# Side-chain changes in a minibinder for a FimD/PapC C-terminal domain

The target, from a bacterial FimD/PapC C-terminal domain-containing protein: TVDMKNLVGRTIILIVRDVSGEFLPIGAQIIDDKNTSQSIIGQGGMAFVRGWDPEQQHLYVEWDKNKCLIKTNSAKQYAQDMPAGKIVQMEVSCIPQ

The starting design, an 83-residue minibinder: QSYKEKVRKKEKNVKKIKKLVKKIIEILDAEETELEDGFVELSPKSPKYPGSSLLFKLDSEITDKEIKEHLKYAKKLKKKINQ

In silico complex, binder last:
């Protein structure tokens, strides 16, 4: 089930790919709607994000002169696949802006 | 033996990641935080750039290209912190 308690307040690892399926550059910054930096992309496209609710908050990735919007196609899947109390891992695409 | 060679290679890769982590801590004056599932977070102690932490999975593979890119990021961030 996709339960608001399972999503809200959890620590999330985003695995971020561009539209061609490639990982974004290490050091690319994840920012929110208020232009506040939340995390950066590390190895394997991974970024550590806390407290993200995709229905309430947009996240973007910026690097150099590029910016893309993080989209998720798997909200129901990650909620069903992850045990309670574990870090939630999500594969997401980042759409150029 | 092929099995022993695979174990040795995996141990060498873990050493590569740990060595990279140590270098980044030194470059950024970072705090290391152990997380669940073998993840480690390196957070610069400087408050200038919140959200600049790096995440590592210690038992994953890392390429030489990724090592260089992590070091490049750390050095770039260090320059920004010092400005």
């Amino acid at each position: 089930t996709v339960d608001m308690k399972n999503l809200v307040g959890r620590t999330i690892i985003l695995i971020v790919r561009d539209v061609s399926g490639e990982f974004l550059p290490i050091g690319a910054q994840i920012i929110d709607d208020k232009n506040t930096s939340q995390s950066i992309i590390g190895q394997g496209g991974m970024a550590f994000v806390r407290g993200w609710d995709p229905e309430q908050q947009h996240l973007y990735v910026e690097w150099d002169k590029n910016k893309c919007l993080i989209k998720t196609n798997s909200a129901k899947q990650y909620a069903q696949d992850m045990p309670a109390g574990k870090i939630v891992q999500m594969e997401v695409s980042c759409i150029p802006q | 033996q092929s099995y022993k060679e695979k174990v040795r290679k995996k141990e060498k890769n873990v050493k590569k990641i740990k060595k990279l982590v140590k270098k980044i801590i030194e470059i950024l004056d970072a705090e290391e935080t152990e997380l669940e599932d073998g993840f480690v977070e390196l957070s610069p102690k400087s408050p200038k750039y919140p959200g600049s932490s790096l995440l590592f999975k210690l038992d994953s593979e890392i390429t030489d290209k990724e090592i260089k890119e992590h070091l490049k990021y750390a050095k770039k961030l260090k320059k920004k912190i010092n400005q």

The site spans several target strands and their neighbouring loops. The binder's sheet lays Leu35, Phe39 and Leu55 over a hydrophobic patch formed by the target's Ile13, Met46 and Phe48. The binder's second helix brings Glu66, Glu69 and His70 against target Ile26, and Tyr73 against Gly27 and Ile40. Between these regions, the target's Gln43 offers hydrogen bonds.

All structures and outcomes here are computed, and nothing has been measured. Each round is compared with the reference, the best design up to that point.

## Round 1: H70A

H70A comes out far ahead in the prediction and becomes the reference. In the binder's second helix, His70 lies against target Ile26 and Gln43, whereas alanine touches only Ile26. Binder Ser60 loses its hydrogen bond to Gln43, but the third strand engages more fully: Leu55 forms a backbone-to-backbone hydrogen bond with Gln43 and reaches Met46, while Phe56 also meets Gln43. Removing the ring probably lets the strand settle against the target.

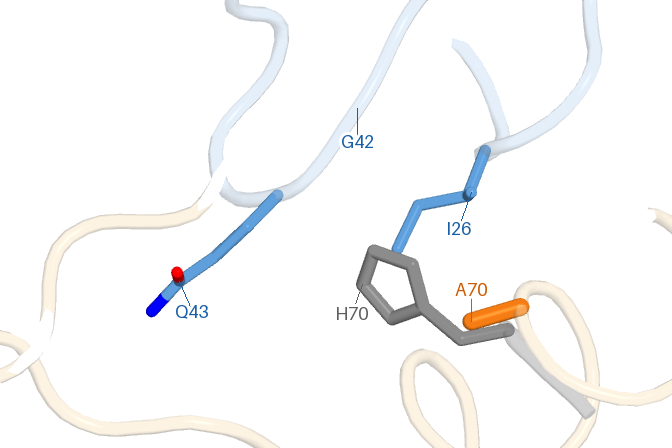
H70A beside target Ile26, Gly42 and Gln43, with the old side chain gray, the new one orange and the target's residues blue. In every panel, a dashed line is a polar contact in that particular model; the description keeps to bonds found in a majority of the models.

## Round 2: E36L/E61L

E36L/E61L is predicted to be very harmful and is dropped. In the reference, Glu36 on the first strand touches target Lys86 and hydrogen-bonds to the Ile87 backbone, while the backbone of the binder's loop residue Glu61 bonds to Gln43. The variant cannot be placed reliably on the target, and this round alone cannot say which leucine is responsible.

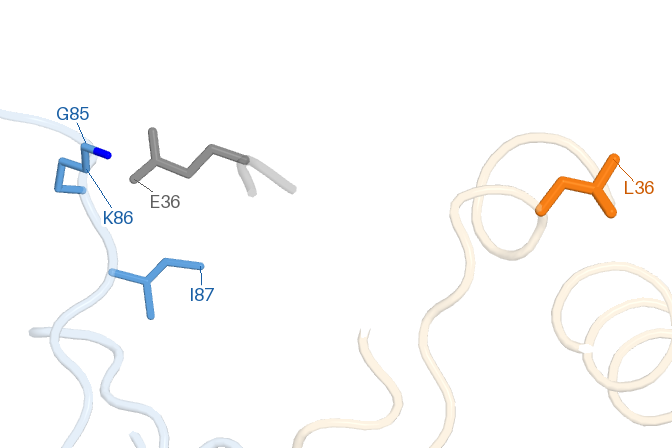
E36L near target Gly85, Lys86 and Ile87, with the variant laid onto the earlier design's pose.

## Round 3: E36L

Alone, E36L is predicted to be harmless, though with no gain it is not kept. Leucine trades the glutamate's contacts for one with target Gly85, and binder Ile62 picks up Gln43. The polar contacts at position 36 thus seem dispensable, which points to E61L, alone or in combination, as the trouble in round 2.

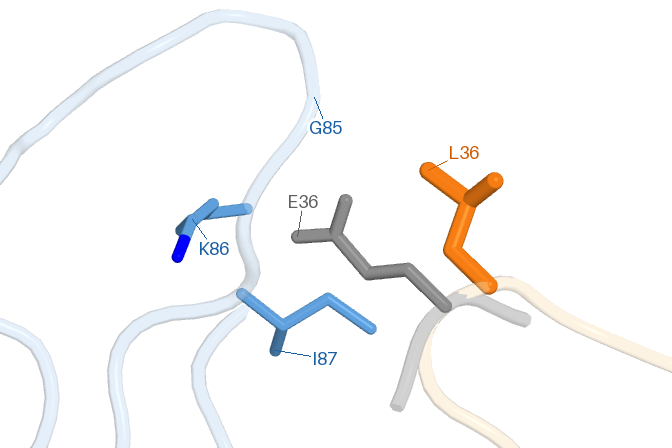
E36L beside target Gly85, Lys86 and Ile87.

## Round 4: K57H/E69Y

This pair comes out behind in the prediction and is set aside. Binder position 57, on the third strand, keeps its backbone hydrogen bond to Gln43. In the helix, Glu69 touches target Pro25 and Ile26 and bonds to the Ile26 backbone, but tyrosine retains only Pro25. Losing Ile26 is a plausible cause, although the changes are not separated.

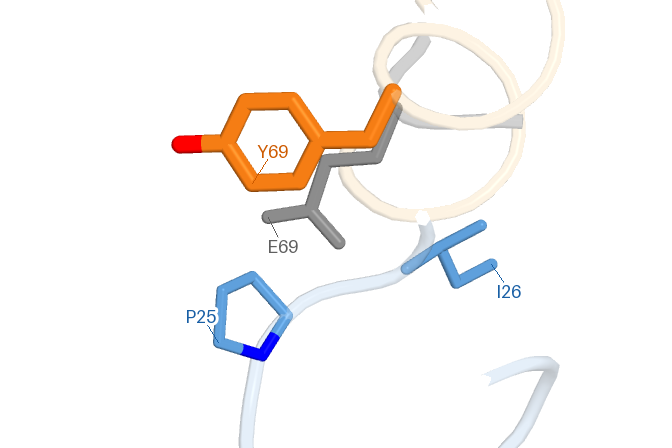
E69Y beside target Pro25 and Ile26.

## Round 5: G51N/E66I

G51N/E66I is expected to be a much weaker binder and is discarded. The binder's Gly51 lies in a loop that skims target Ser37 through Ile40. Its helical Glu66 rests on Ile26 and hydrogen-bonds to the Gly44 backbone, a bond that an isoleucine side chain cannot make. The variant has no dependable modelled placement, so either change could be at fault.

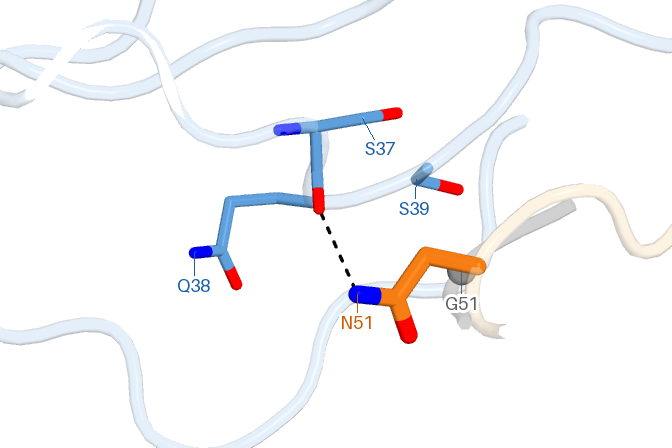
G51N near target Ser37, Gln38 and Ser39.

## Round 6: P50L

P50L leaves the prediction about level, and the reference stands. The binder's loop residue Pro50 only grazes target Ser37, and leucine finds no lasting contact. A larger hydrophobic group apparently has nothing to cover here.

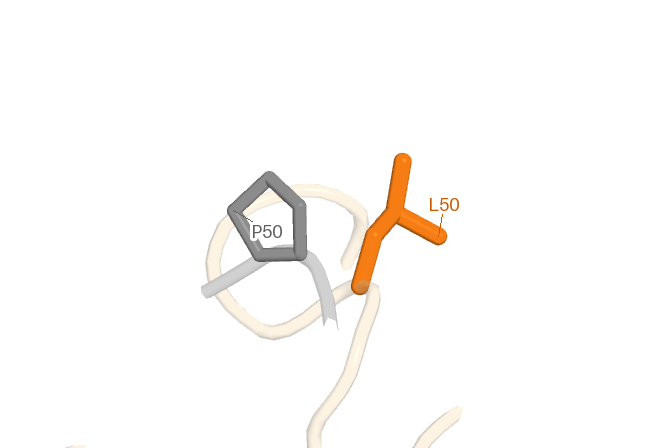
P50L, with no target residue close enough to be drawn.

## Round 7: I17T/E69Q

I17T/E69Q is expected to be a stronger binder, and both changes enter the reference. Position 17, in the binder's first helix, only brushes target Gln43 with either side chain. Gln69 preserves the glutamate's contacts with Pro25 and Ile26, including the hydrogen bond, while shedding its charge. Elsewhere, binder Ile62 gains contact with Gln43 and binder Asp37 loses a salt bridge to Lys86. These shifts do not clearly explain the gain, and neither change can be credited alone.

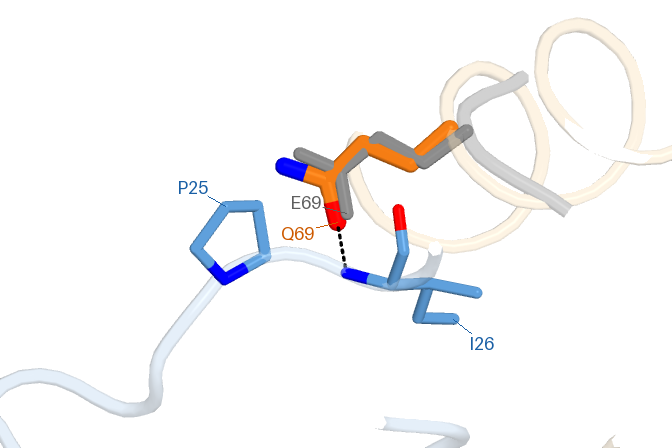
E69Q beside target Pro25 and Ile26.

## Round 8: Q69W/Y73F

The prediction puts Q69W/Y73F behind, so it is not kept. Tryptophan extends the binder's contact from Pro25 and Ile26 to target Leu24, but gives up the bond to the Ile26 backbone. A turn along the helix, Phe73 covers Gly27 and Ile40 as tyrosine does. Added surface may be poor payment for that hydrogen bond, though the missing tyrosine hydroxyl could also matter.

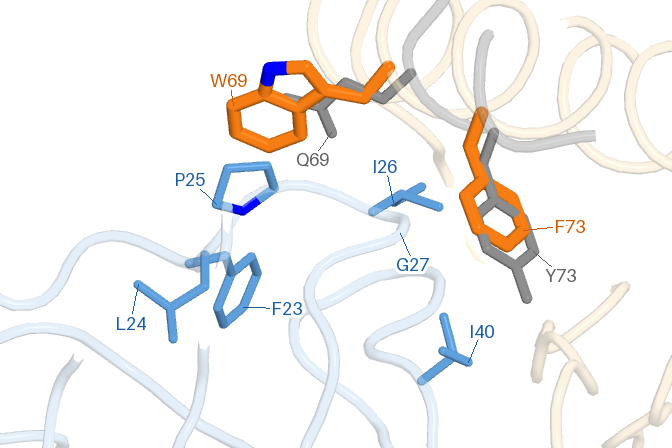
Q69W/Y73F with target Phe23, Leu24, Pro25, Ile26, Gly27 and Ile40.

## Round 9: L54V/E61S

L54V/E61S is predicted to be harmful and is left behind. From the binder's third strand, Leu54 reaches both Ile26 and Ile40 of the target; the shorter valine merely skims Ile26, Ile41 and Gly42. Ser61 keeps the backbone bond to Gln43, making lost hydrophobic contact the likelier, though unproven, cause.

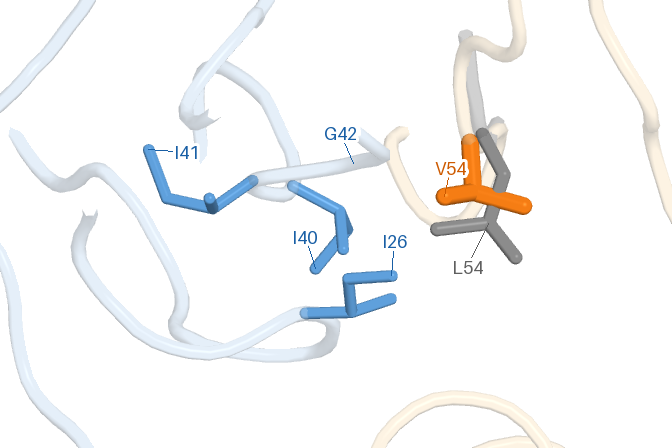
L54V among target Ile26, Ile40, Ile41 and Gly42.

## Round 10: K57L/E66D

This combination falls far behind in the prediction and is dropped. No reliable complex emerges to compare with the reference, where the binder's Lys57 backbone bonds to Gln43 and Glu66 bonds to Gly44. Aspartate keeps the charge but may be too short to reach. Both pairs that alter Glu66 fare badly, although neither isolates it.

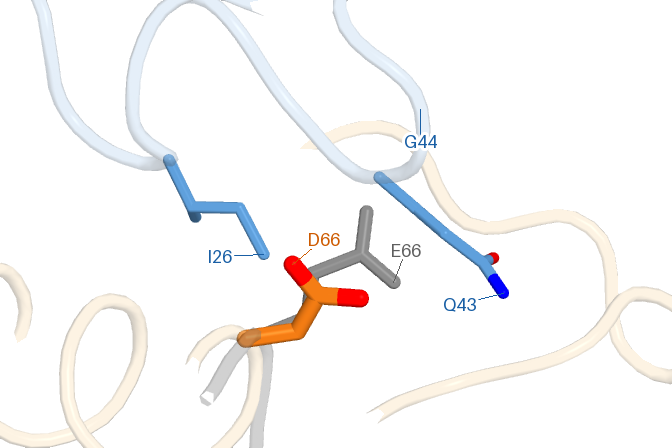
E66D near target Ile26, Gln43 and Gly44.

## Round 11: A70V

A70V is expected to be a far weaker binder, so alanine stays. Valine still touches target Ile26, but binder Leu54 loses Ile40, and the backbones of Leu55 and Glu61 lose their bonds to Gln43. As with histidine, extra bulk at position 70 seems to hold the third strand away from the target.

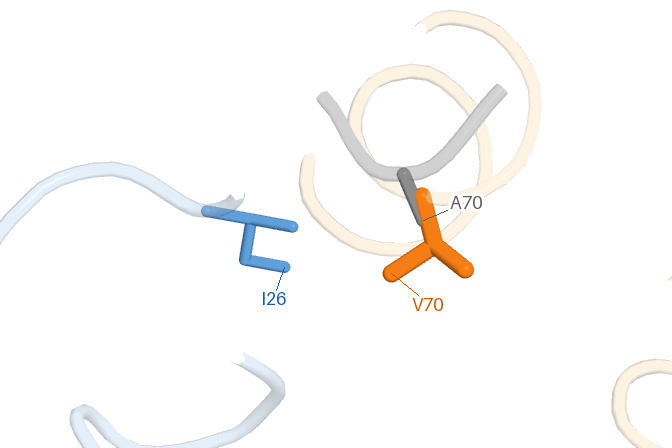
A70V beside target Ile26.

## Round 12: K57N

K57N is predicted to be harmless but brings no advantage, and is not adopted. The binder's hydrogen bond to target Gln43 survives, as suits a bond made by the main chain. Lysine's length and charge appear unnecessary here.

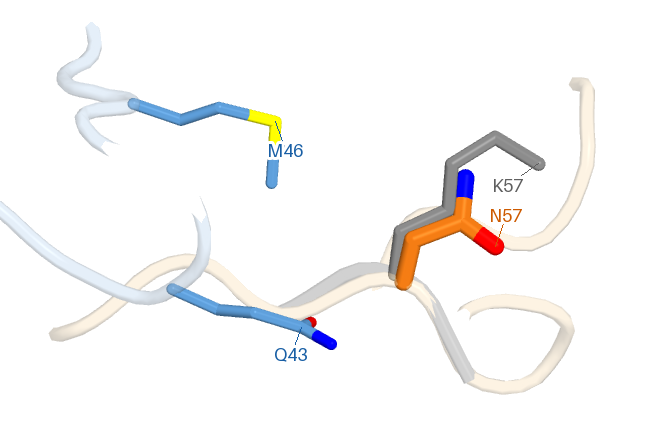
K57N beside target Gln43 and Met46.

## Round 13: L55V

L55V comes out far behind in the prediction, and leucine remains. Valine keeps the binder's backbone bond with Gln43 and its contacts with Met46 and Phe48, but no longer reaches target Ile13. Both side chains are hydrophobic, so the difference probably lies in how completely they fill the patch.

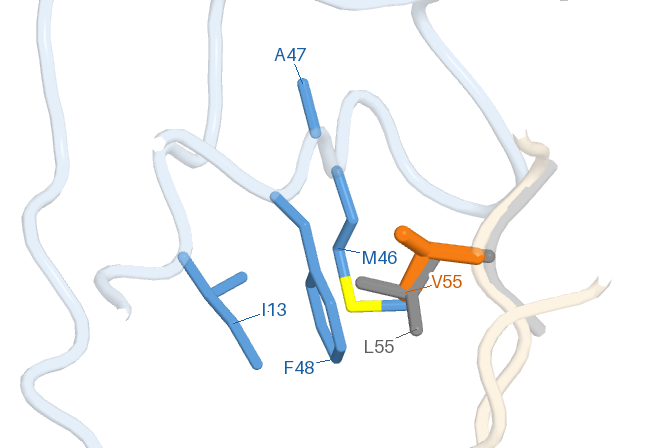
L55V against target Ile13, Met46, Ala47 and Phe48.

## Round 14: Q69L

Q69L is predicted to be harmful and is not retained. Leucine touches target Pro25 but loses both the contact with Ile26 and the bond to its backbone. Tyrosine and tryptophan also lack this bond, which suggests that binder position 69 needs a flexible side chain with a polar tip.

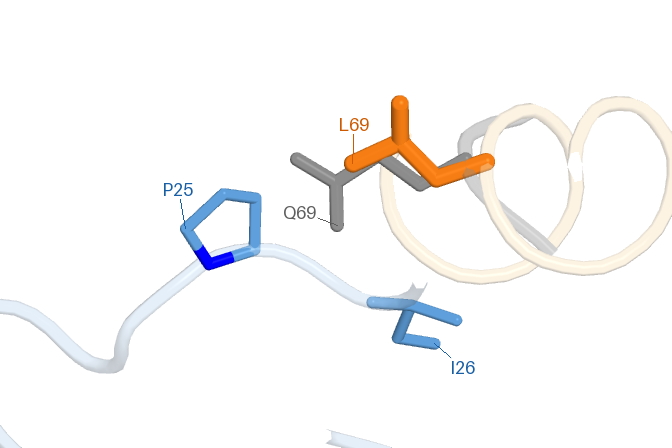
Q69L beside target Pro25 and Ile26.

## Round 15: G51N

On its own, G51N is predicted to be helpful and joins the reference. Where glycine only skims the target, asparagine hydrogen-bonds to the Ser37 backbone and lies against Gln38, plausibly anchoring the binder's loop. This casts suspicion on E66I in round 5, although the reference has since changed. A useful change can be hidden by its partner.

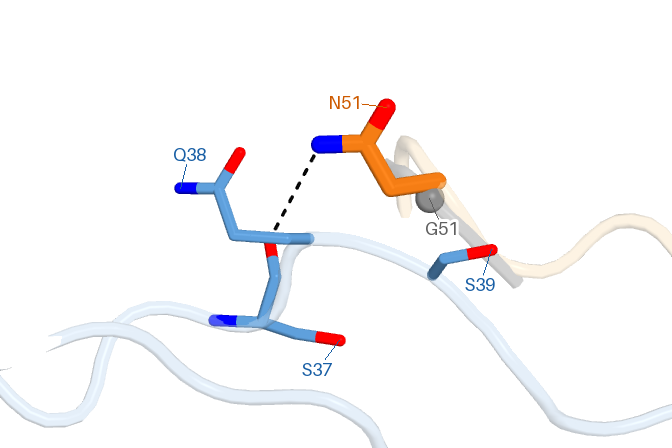
G51N beside target Ser37, Gln38 and Ser39.

## Round 16: L54G

With L54G, the design is expected to be a much weaker binder, and the change is rejected. Glycine loses target Ile26 and scarcely reaches Ile40. The interface rearranges: binder Tyr49 and Ser52 engage Ser37, and Ser53 pairs backbones with Ile40. Meanwhile, binder Phe39 loses Gln89, and Asn51 and Glu66 lose their bonds to Ser37 and Gly44. The new contacts apparently cannot replace the fit that leucine supports.

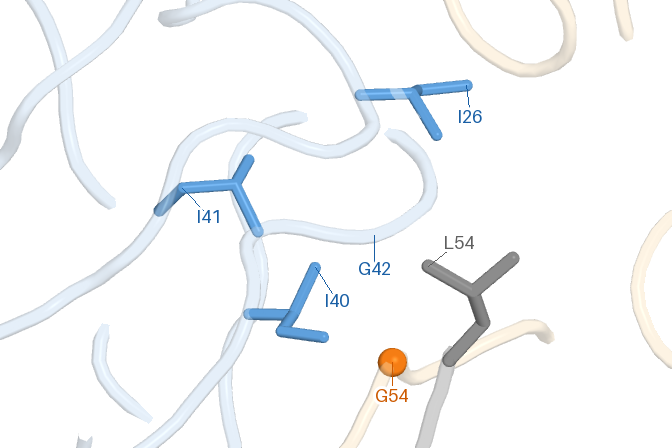
L54G among target Ile26, Ile40, Ile41 and Gly42.

## Round 17: T17S/Y73T

T17S/Y73T comes out behind in the prediction and is not carried forward. Ser17 loses an already faint contact with target Gln43. Thr73 keeps Gly27 but falls short of Ile40, which binder Leu77 now touches, and binder Leu54 loses Ile26. Removing the aromatic ring probably loosens this cluster, though its effect is not isolated.

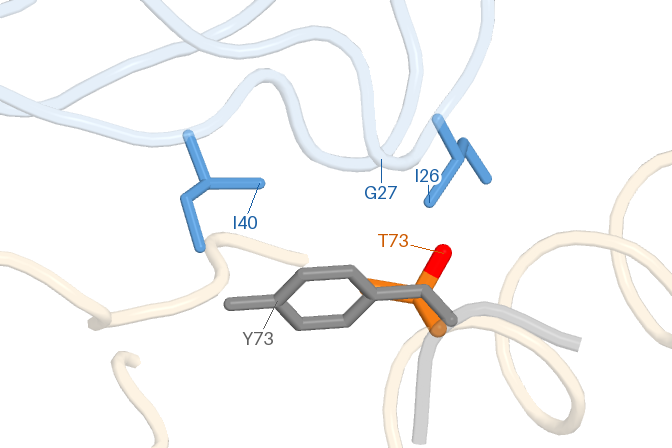
Y73T near target Ile26, Gly27 and Ile40.

## Round 18: L55V/Y73F

The prediction finds L55V/Y73F harmful, and the reference stands. The binder's Val55 again misses target Ile13, while Phe73 preserves the contacts with Gly27 and Ile40. Round 13 makes valine the likely cause. The setback is smaller here, but the reference differs, so phenylalanine cannot be credited with softening it.

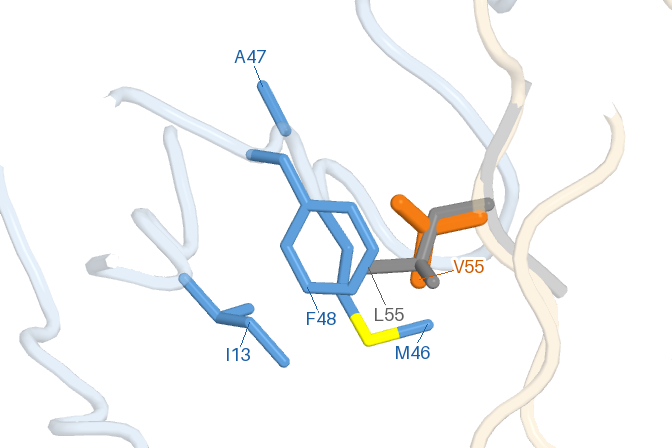
L55V against target Ile13, Met46, Ala47 and Phe48.

## The resulting design

The best design comes from round 15 and carries I17T/G51N/E69Q/H70A. It comes out far ahead of the start in the prediction, with a confidently modelled interface.

Its sequence: QSYKEKVRKKEKNVKKTKKLVKKIIEILDAEETELEDGFVELSPKSPKYPNSSLLFKLDSEITDKEIKQALKYAKKLKKKINQ

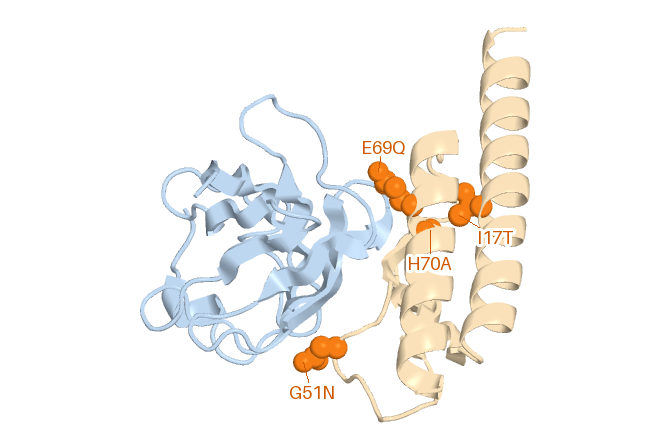
The whole final complex, with the target pale blue, the binder pale orange and the side chains that differ from the start as orange spheres.

## What the target wants

The predictions favor a binder whose third strand sits close to the target, with backbone hydrogen bonds to Gln43 from positions 55 and 57 and from loop position 61. A small side chain at 70, here alanine, appears to allow that approach. Hydrophobic reach matters too: Leu55 spans target Ile13, Met46 and Phe48, flanked by binder Leu35 and Phe39, and Leu54 bridges target Ile26 and Ile40. An aromatic ring at 73 covers Gly27 and Ile40, though it is never tested alone.

Around this core, the predictions favor polar side chains that reach the target's backbone: Asn51 for Ser37, Gln69 for Ile26 and, on less direct evidence, Glu66 for Gly44. Binder positions 36, 50 and 57 tolerate the single changes tried. The changes to avoid are added bulk at 70, shorter side chains at 54 or 55, hydrophobic replacements at 69 and, more tentatively, leucine at 61 or the loss of Glu66.